# Design review of a nanobody against putative uridine kinase C227.14

The target was putative uridine kinase C227.14 from Schizosaccharomyces pombe: MALQVDAPDVSSYDELYNRAVELLKHQQRVLIGLAGGPGSGKSTLCAILAKAWNERFGSEIVKIIPMDGFHYSLEELDRFDNPEKARALRGAEWTFDADLFYSLVRLMKKITDRELYAPSFDHAIGDPVVDDICVEPKNRILIFEGNYLLLNKPPWSDACKLYDIKAYLPVEHSVARARVAHRHLVSGLCATEEEAIERTDRNDMINLTFVEKNMVTPDIVLQQLRLKTVKTSSL

The starting binder was a nanobody (VHH) of 117 residues: QWQLVESGGGLVQAGGSLRLSCTASGFTFRRWYMGWYRQTAGNEREWVAFITFGGKTQYADSVKGRFTISRDNAKNTVYLQMNSLKPEDTAVYYCAAIPEPGDYDHWGQGTPVTVSS

A model of the two together, with the target as the first chain:
Amino acid sequence: MALQVDAPDVSSYDELYNRAVELLKHQQRVLIGLAGGPGSGKSTLCAILAKAWNERFGSEIVKIIPMDGFHYSLEELDRFDNPEKARALRGAEWTFDADLFYSLVRLMKKITDRELYAPSFDHAIGDPVVDDICVEPKNRILIFEGNYLLLNKPPWSDACKLYDIKAYLPVEHSVARARVAHRHLVSGLCATEEEAIERTDRNDMINLTFVEKNMVTPDIVLQQLRLKTVKTSSL
Amino acid sequence: QWQLVESGGGLVQAGGSLRLSCTASGFTFRRWYMGWYRQTAGNEREWVAFITFGGKTQYADSVKGRFTISRDNAKNTVYLQMNSLKPEDTAVYYCAAIPEPGDYDHWGQGTPVTVSS
């Protein structure tokens, strides 16, 4: 979505909420698969939605489970046939433990009466942290968010059969490119703007295109977060 | 085809201890949740203990403080240390890879435990 295009319609967020609430009348747990490519802003959107929905319910009914925790560890990548390539292209679909992800989606859908755990990703360490996210019975809405949640390729596509709602957050390529390059520079992954752009083009934009070309049809296409002129701070 | 093989059961006096083992074959059970269940004749299997890949544990109230579940991922093996055994603990004990056992064909043969007074 372009920056300030006519005031974006936010009714898609309300539609997602209303469908989730309707499902809660009939089942203990609702699973939302929320996909978006690199730079889409999906993590920010999920955090905003979870906060708003939890406030409306007066409890932590929503839990977010980011796909980031399902990266193969750096140690695991070093056991690949070409470890240099695996590390260089970290973030590509095949650098994630998709089988573990699918297994945990099955687990979270099936077992609703006790604590379960999912891995997180620690950016300071640069690696997954086992059992870091606790999912409790009170967490009746689970939002899985990540690049490949709607990918039309097993086992990702098998997980799609388990989501109650499939949501997609599209992003214009120029916006995604700028956001990702900036993130690479600020995080210290890249030392210069030129290096950050080159890495973004070589890796993240390829992954974005891959997602766009190979996804199942979402149930809801979400509007981008509004951006006014020069700042994202209002998000 | 994968399978789970339980061992270590037997006859023991009340107050005694046993250690059950469960070894996977046909697959590597890294990153799987594992559990122990038990069954008496004419009843449904009941959950006993649960361990995540990272080692977090949960127990049924009836065994909490007496039983300890653990795992050795290098050996594809999960254990159940049973202390202070009671006649009520008499059952056939099964391990399972989680998600839920129910009527899954992923059950092993079980290992019988008899606790006599």

The site combined a helical patch of target leucines (Leu100, Leu104 and Leu107) with a strand carrying Leu116 and Tyr117, along with the acidic Glu76, Asp97, Glu115 and Asp131. The starting binder reached it with all three complementarity-determining regions (CDRs). Numbering is sequential along each chain and follows no antibody scheme. All structures and outcomes were computed rather than measured, so every effect on binding is a prediction. Each variant was built on the best design so far, called the reference, and compared with it.

1. Once p.Phe53His (CDR2) and p.Ile98Val (CDR3) were introduced, the predicted interaction with the target stayed about as strong. Binder Phe53 had only grazed target Val130 and Asp131, whereas histidine lay against target Leu100 and Leu104. The shorter valine gave up most of the contact that binder Ile98 had made with target Leu107. Salt bridges from the binder's CDR1 also shifted. Gains and losses may have cancelled, and the starting design remained the reference.

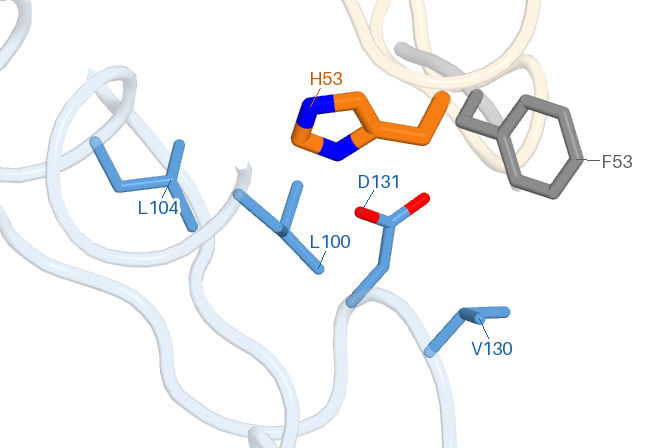
Mutation p.Phe53His is shown with the old side chain in gray, the new one in orange, and target Leu100, Leu104, Val130 and Asp131 in blue. The close-ups each come from a single predicted structure, whose polar contacts are dashed; the description keeps to bonds found in a majority of the models.

2. The affinity of the variant with p.Tyr33Leu (CDR1) and p.Lys56Met (CDR2) was estimated to be far lower than that of the reference. Binder Tyr33 had rested against target Leu104 and Leu107 and hydrogen-bonded to the backbone of target Tyr117, while binder Lys56 had lain along target Tyr117 and Asp131. The variant could not be placed reliably on the target, so its contacts were unknown. Losing the tyrosine's ring and hydroxyl, the lysine's charge, or both could have been responsible. Neither mutation was kept.

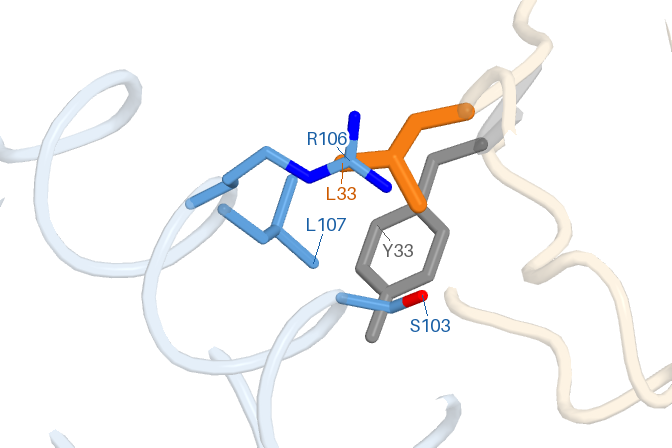
Mutation p.Tyr33Leu is shown near target Ser103, Arg106 and Leu107, with the old binder laid onto the new pose.

3. With p.Trp32Tyr (CDR1) and p.Asp103Arg (CDR3), the binder was predicted to bind far more avidly. Binder Trp32 had brushed target Ser103, and tyrosine made similarly faint contact with target Ser103 and Arg106. Binder position 103 had no lasting contact in either form, but binder Arg31 gained a salt bridge to target Asp99. A smaller ring next door may have let that arginine settle better, although the two mutations were not separated. Both passed into the new reference.

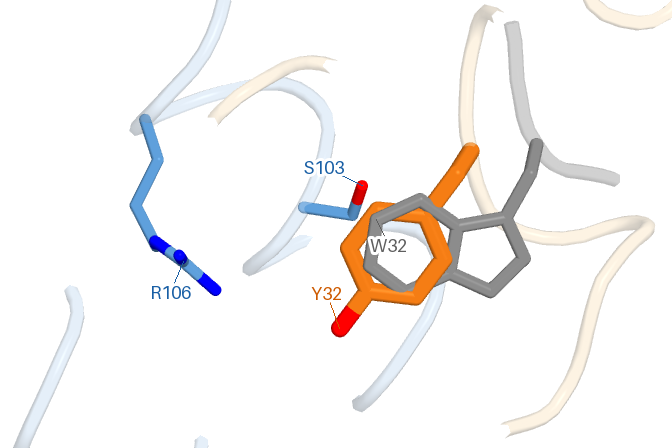
Mutation p.Trp32Tyr is shown with target Ser103 and Arg106.

4. In terms of predicted binding, p.Gln58Tyr (CDR2) and the reversion p.Arg103Asp left the binder on par with the reference. Binder Gln58 had touched target Glu115 and hydrogen-bonded to its backbone; tyrosine lost the bond but spread over target Arg114 and Glu115. Binder Phe50 picked up target Ile111, while binder Ile98 lost both that residue and Leu107. Binder position 103 still had no stable partner. The exchange appeared even, and neither mutation was retained.

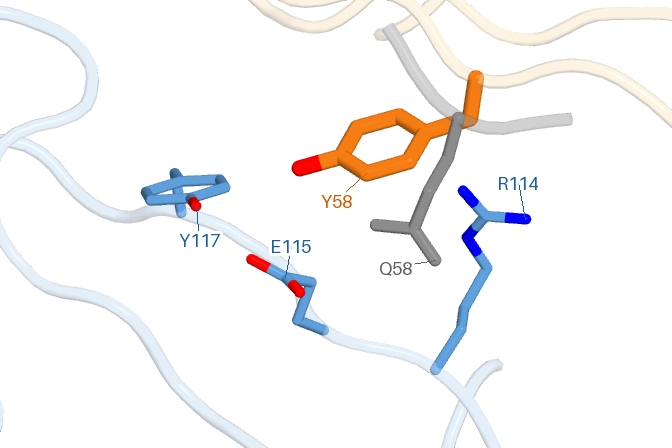
Mutation p.Gln58Tyr is shown with target Arg114, Glu115 and Tyr117.

5. Once p.Tyr33Ile and p.Thr52His (CDR2) were introduced, the modelled interaction weakened sharply. In the reference, binder Tyr33 had contacted target Leu107 and Leu116 and bonded to the Tyr117 backbone, and binder Thr52 had hydrogen-bonded to target Asp131. No dependable binding arrangement emerged for the variant. Isoleucine cannot form the tyrosine's hydrogen bond, and histidine may have been too bulky to replace threonine, but their shares of the loss were unresolved. The reference stood.

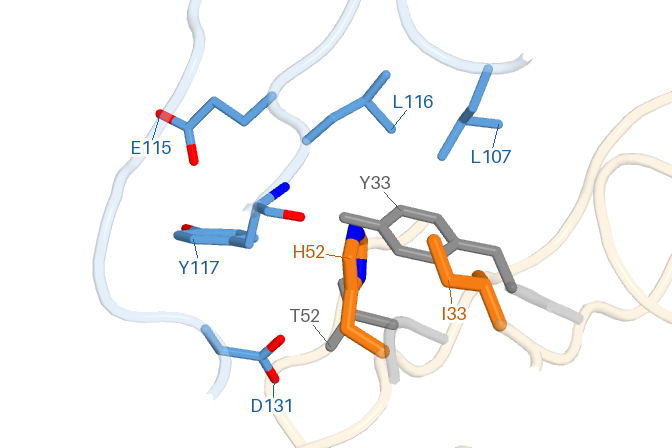
Mutations p.Thr52His and p.Tyr33Ile are shown with target Leu107, Glu115, Leu116, Tyr117 and Asp131.

6. The affinity of the variant with p.Gly35Ser (CDR1) and p.Arg103Asp was estimated to be higher than that of the reference. Neither binder position held a steady contact before or after, so the contacts did not explain the gain. Serine is less flexible than glycine and might have acted through the binder's own shape, but it was not tested alone. This variant became the reference, now differing from the start by p.Trp32Tyr and p.Gly35Ser.

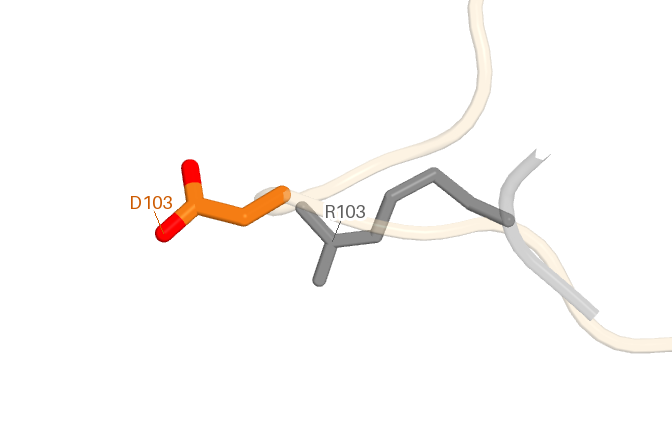
Mutation p.Arg103Asp is shown with the old binder laid onto the new pose and no target residue close enough to draw.

7. With p.Lys56Arg and the framework mutation p.Pro87Ala, the binder was expected to bind much as before. Arginine preserved the lysine's charge and its packing against target Tyr117 and Asp131, and added a hydrogen bond to the Asp131 backbone. Binder Glu100, however, lost its salt bridge to target Lys110, perhaps offsetting that bond. Binder position 87 engaged the target in neither form. Both mutations were dropped.

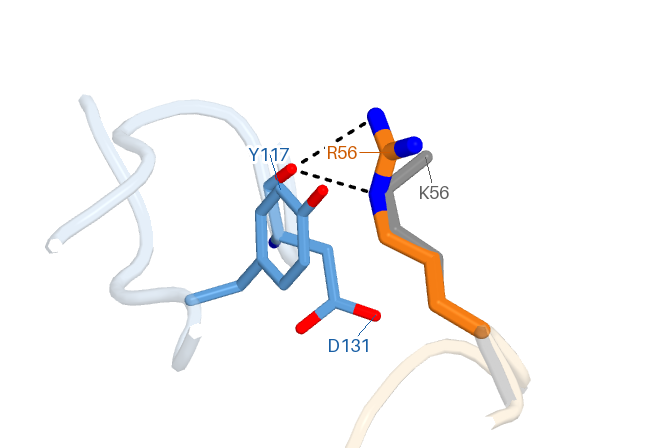
Mutation p.Lys56Arg is shown with target Tyr117 and Asp131.

8. In terms of computed binding, p.Ser35Gly with the CDR2 mutations p.Phe50Tyr and p.Gln58Ile left the binder level with the reference. Binder Tyr50 kept the phenylalanine's contacts with target Arg114 and Leu116, reached Ile111 and hydrogen-bonded to Arg114. Binder Ile58 lay against target Glu115 and Tyr117, without the glutamine's Arg114 contact or its bond to the Glu115 backbone. Binder position 35 still made no steady contact. Elsewhere, binder Thr52 gained packing against target Asp131, but binder Gly54 lost its bond to that residue and binder Arg30 its salt bridge to target Glu76. The changes seemed to balance, and none was carried forward.

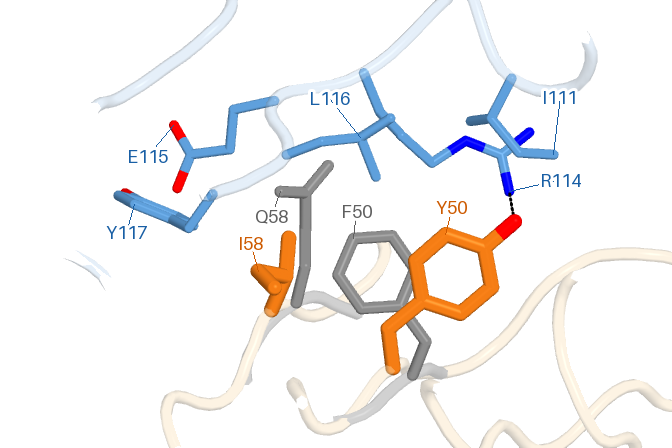
Mutations p.Phe50Tyr and p.Gln58Ile are shown with target Ile111, Arg114, Glu115, Leu116 and Tyr117.

9. Once p.Lys86Arg was introduced into the framework, the predicted interaction persisted at about the same strength. The swap conserved charge, and neither side chain engaged the target. The backbone of binder Gly102 gained a hydrogen bond to target Arg106 without evident benefit, and the reference was unchanged.

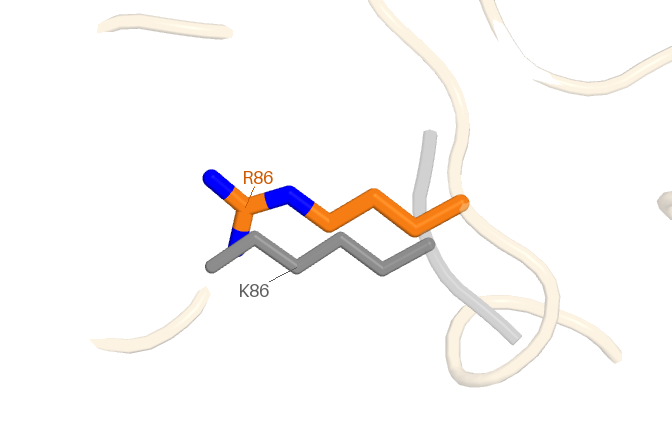
Mutation p.Lys86Arg is shown with no target residue near enough to draw.

10. The p.Tyr33Ile variant's affinity was estimated to be far below that of the reference. Isoleucine still met target Leu107, but lost the tyrosine's contact with target Leu116 and its bond to the Tyr117 backbone. Binder Arg31, Phe50 and Phe53 also lost their holds on target Asp99, Leu116 and Leu104, respectively. This single mutation isolated position 33 and suggested that hydrophobicity was insufficient there: the side chain apparently had to span from the target's helix to its strand. Tyrosine was retained.

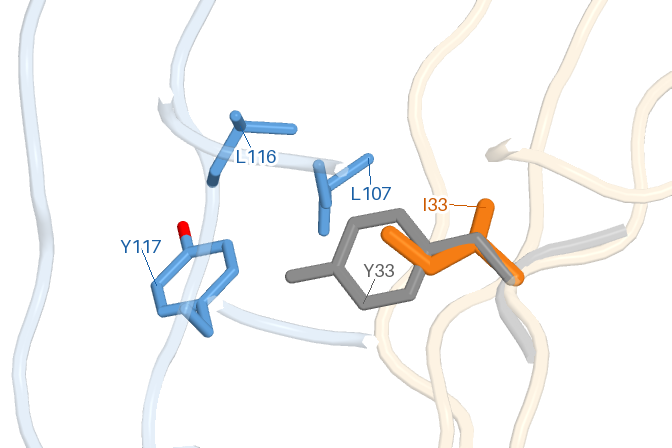
Mutation p.Tyr33Ile is shown with target Leu107, Leu116 and Tyr117.

11. With the framework mutations p.Trp47Leu and p.Lys86Arg, the binder was predicted to bind slightly more avidly. Binder Leu47 leaned on target Arg114 as tryptophan had, so a large ring seemed unnecessary there. Binder position 86 remained out of steady contact. Since p.Lys86Arg alone had changed little, the leucine was the likelier contributor, although the contacts did not reveal why. Both mutations entered the reference.

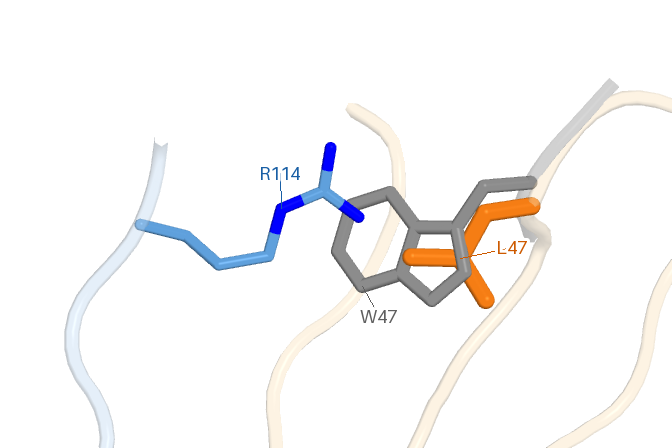
Mutation p.Trp47Leu is shown with target Arg114.

12. In terms of predicted binding, p.Tyr33Val made the binder far inferior to the reference. Like isoleucine, valine kept target Leu107 but lost Leu116 and the bond to the Tyr117 backbone. Binder Phe50 again left target Leu116, binder Phe53 shifted from target Leu104 to Leu107, and binder Arg30 lost target Glu76. A new backbone bond from binder Gly55 to target Asp131 did not compensate. A short aliphatic side chain again seemed unable to reach the strand, and the mutation was discarded.

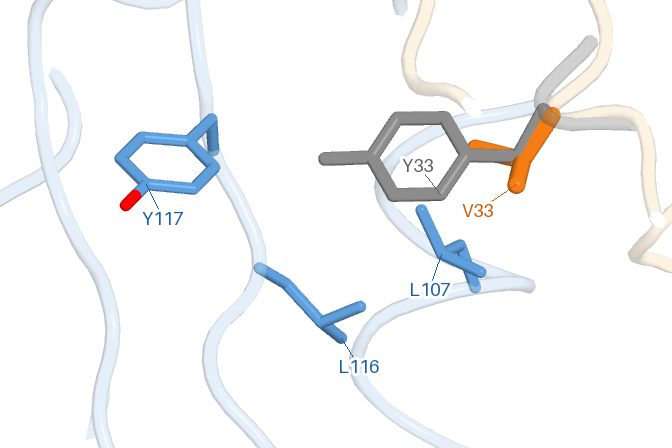
Mutation p.Tyr33Val is shown with target Leu107, Leu116 and Tyr117.

13. Once p.Gln1Glu and p.Thr23Ala were introduced, the modelled interaction remained essentially unaltered. Neither framework position made lasting target contact before or after, which probably explained why adding a charge and removing a hydroxyl mattered little. Neither was adopted.

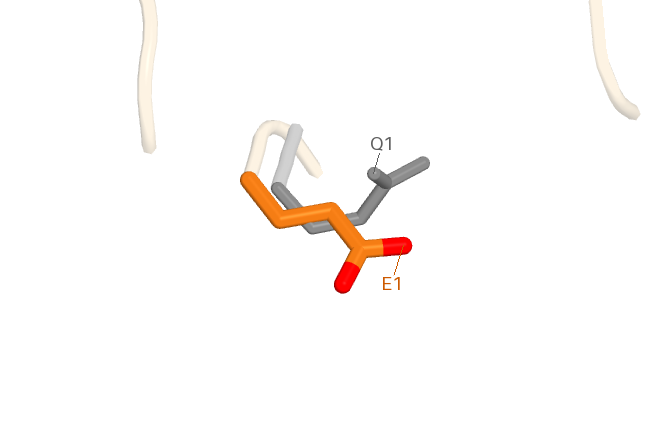
Mutation p.Gln1Glu is shown with no target residue close enough to draw.

14. The p.Ala41Pro variant's affinity was estimated to be close to that of the reference. Neither alanine nor the more rigid proline engaged the target from this framework position, and the reference stayed in place.

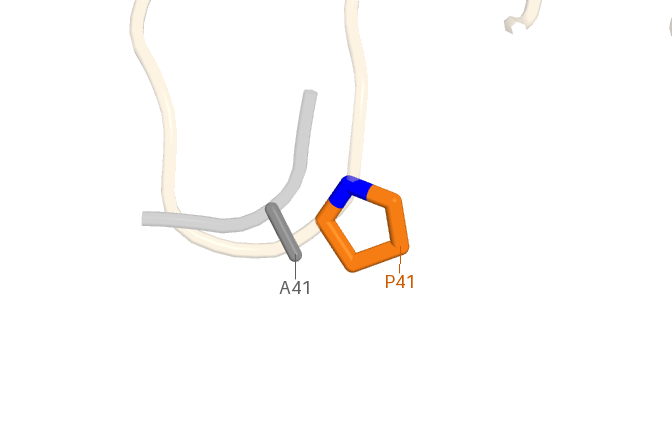
Mutation p.Ala41Pro is shown with no target residue near enough to draw.

The best design overall was variant 11, carrying p.Trp32Tyr, p.Gly35Ser, p.Trp47Leu and p.Lys86Arg. It was predicted to bind far better than the start, through a confidently modelled interface.

Its sequence was: QWQLVESGGGLVQAGGSLRLSCTASGFTFRRYYMSWYRQTAGNERELVAFITFGGKTQYADSVKGRFTISRDNAKNTVYLQMNSLRPEDTAVYYCAAIPEPGDYDHWGQGTPVTVSS

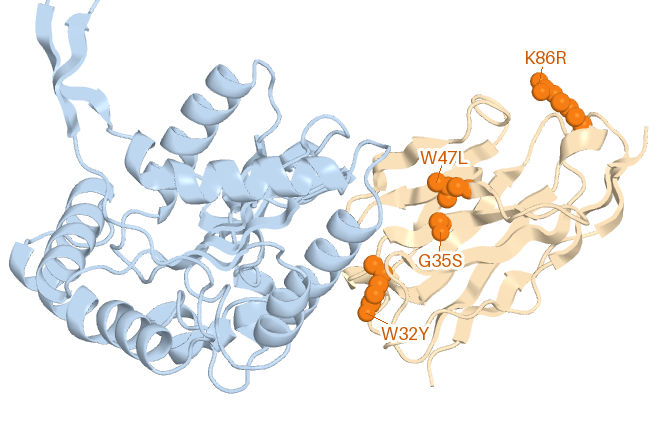
The whole final complex is shown with the target in pale blue, the binder in pale orange, and side chains differing from the start as orange spheres.

The predictions favored tyrosine at binder position 33, where it joined target Leu107 and Leu116 and bonded to the Tyr117 backbone. Around it they favored nonpolar cover: binder Phe53 on target Leu100 and Leu104, binder Ile98 and Pro99 on target Leu107, binder Phe50 on target Leu116 and Arg114, and binder Leu47 on that same arginine.

The favored design also matched the site's charged and polar groups. Binder Arg30 and Arg31 paired with target Glu76, Asp97 and Asp99, and binder Glu100 with target Arg106 and Lys110. Binder Thr52 and the Gly54 backbone hydrogen-bonded to target Asp131, with a long basic side chain at binder position 56 alongside. Binder Tyr32 and Ser35 each arrived with a predicted gain despite little or no direct contact, though neither was tested alone.

Binder positions 50, 53, 56, 58 and 98 accepted some substitutions, in combination, without predicted benefit, and framework changes away from the target offered little by themselves. Above all, the predictions argued against replacing binder Tyr33 with a shorter aliphatic residue.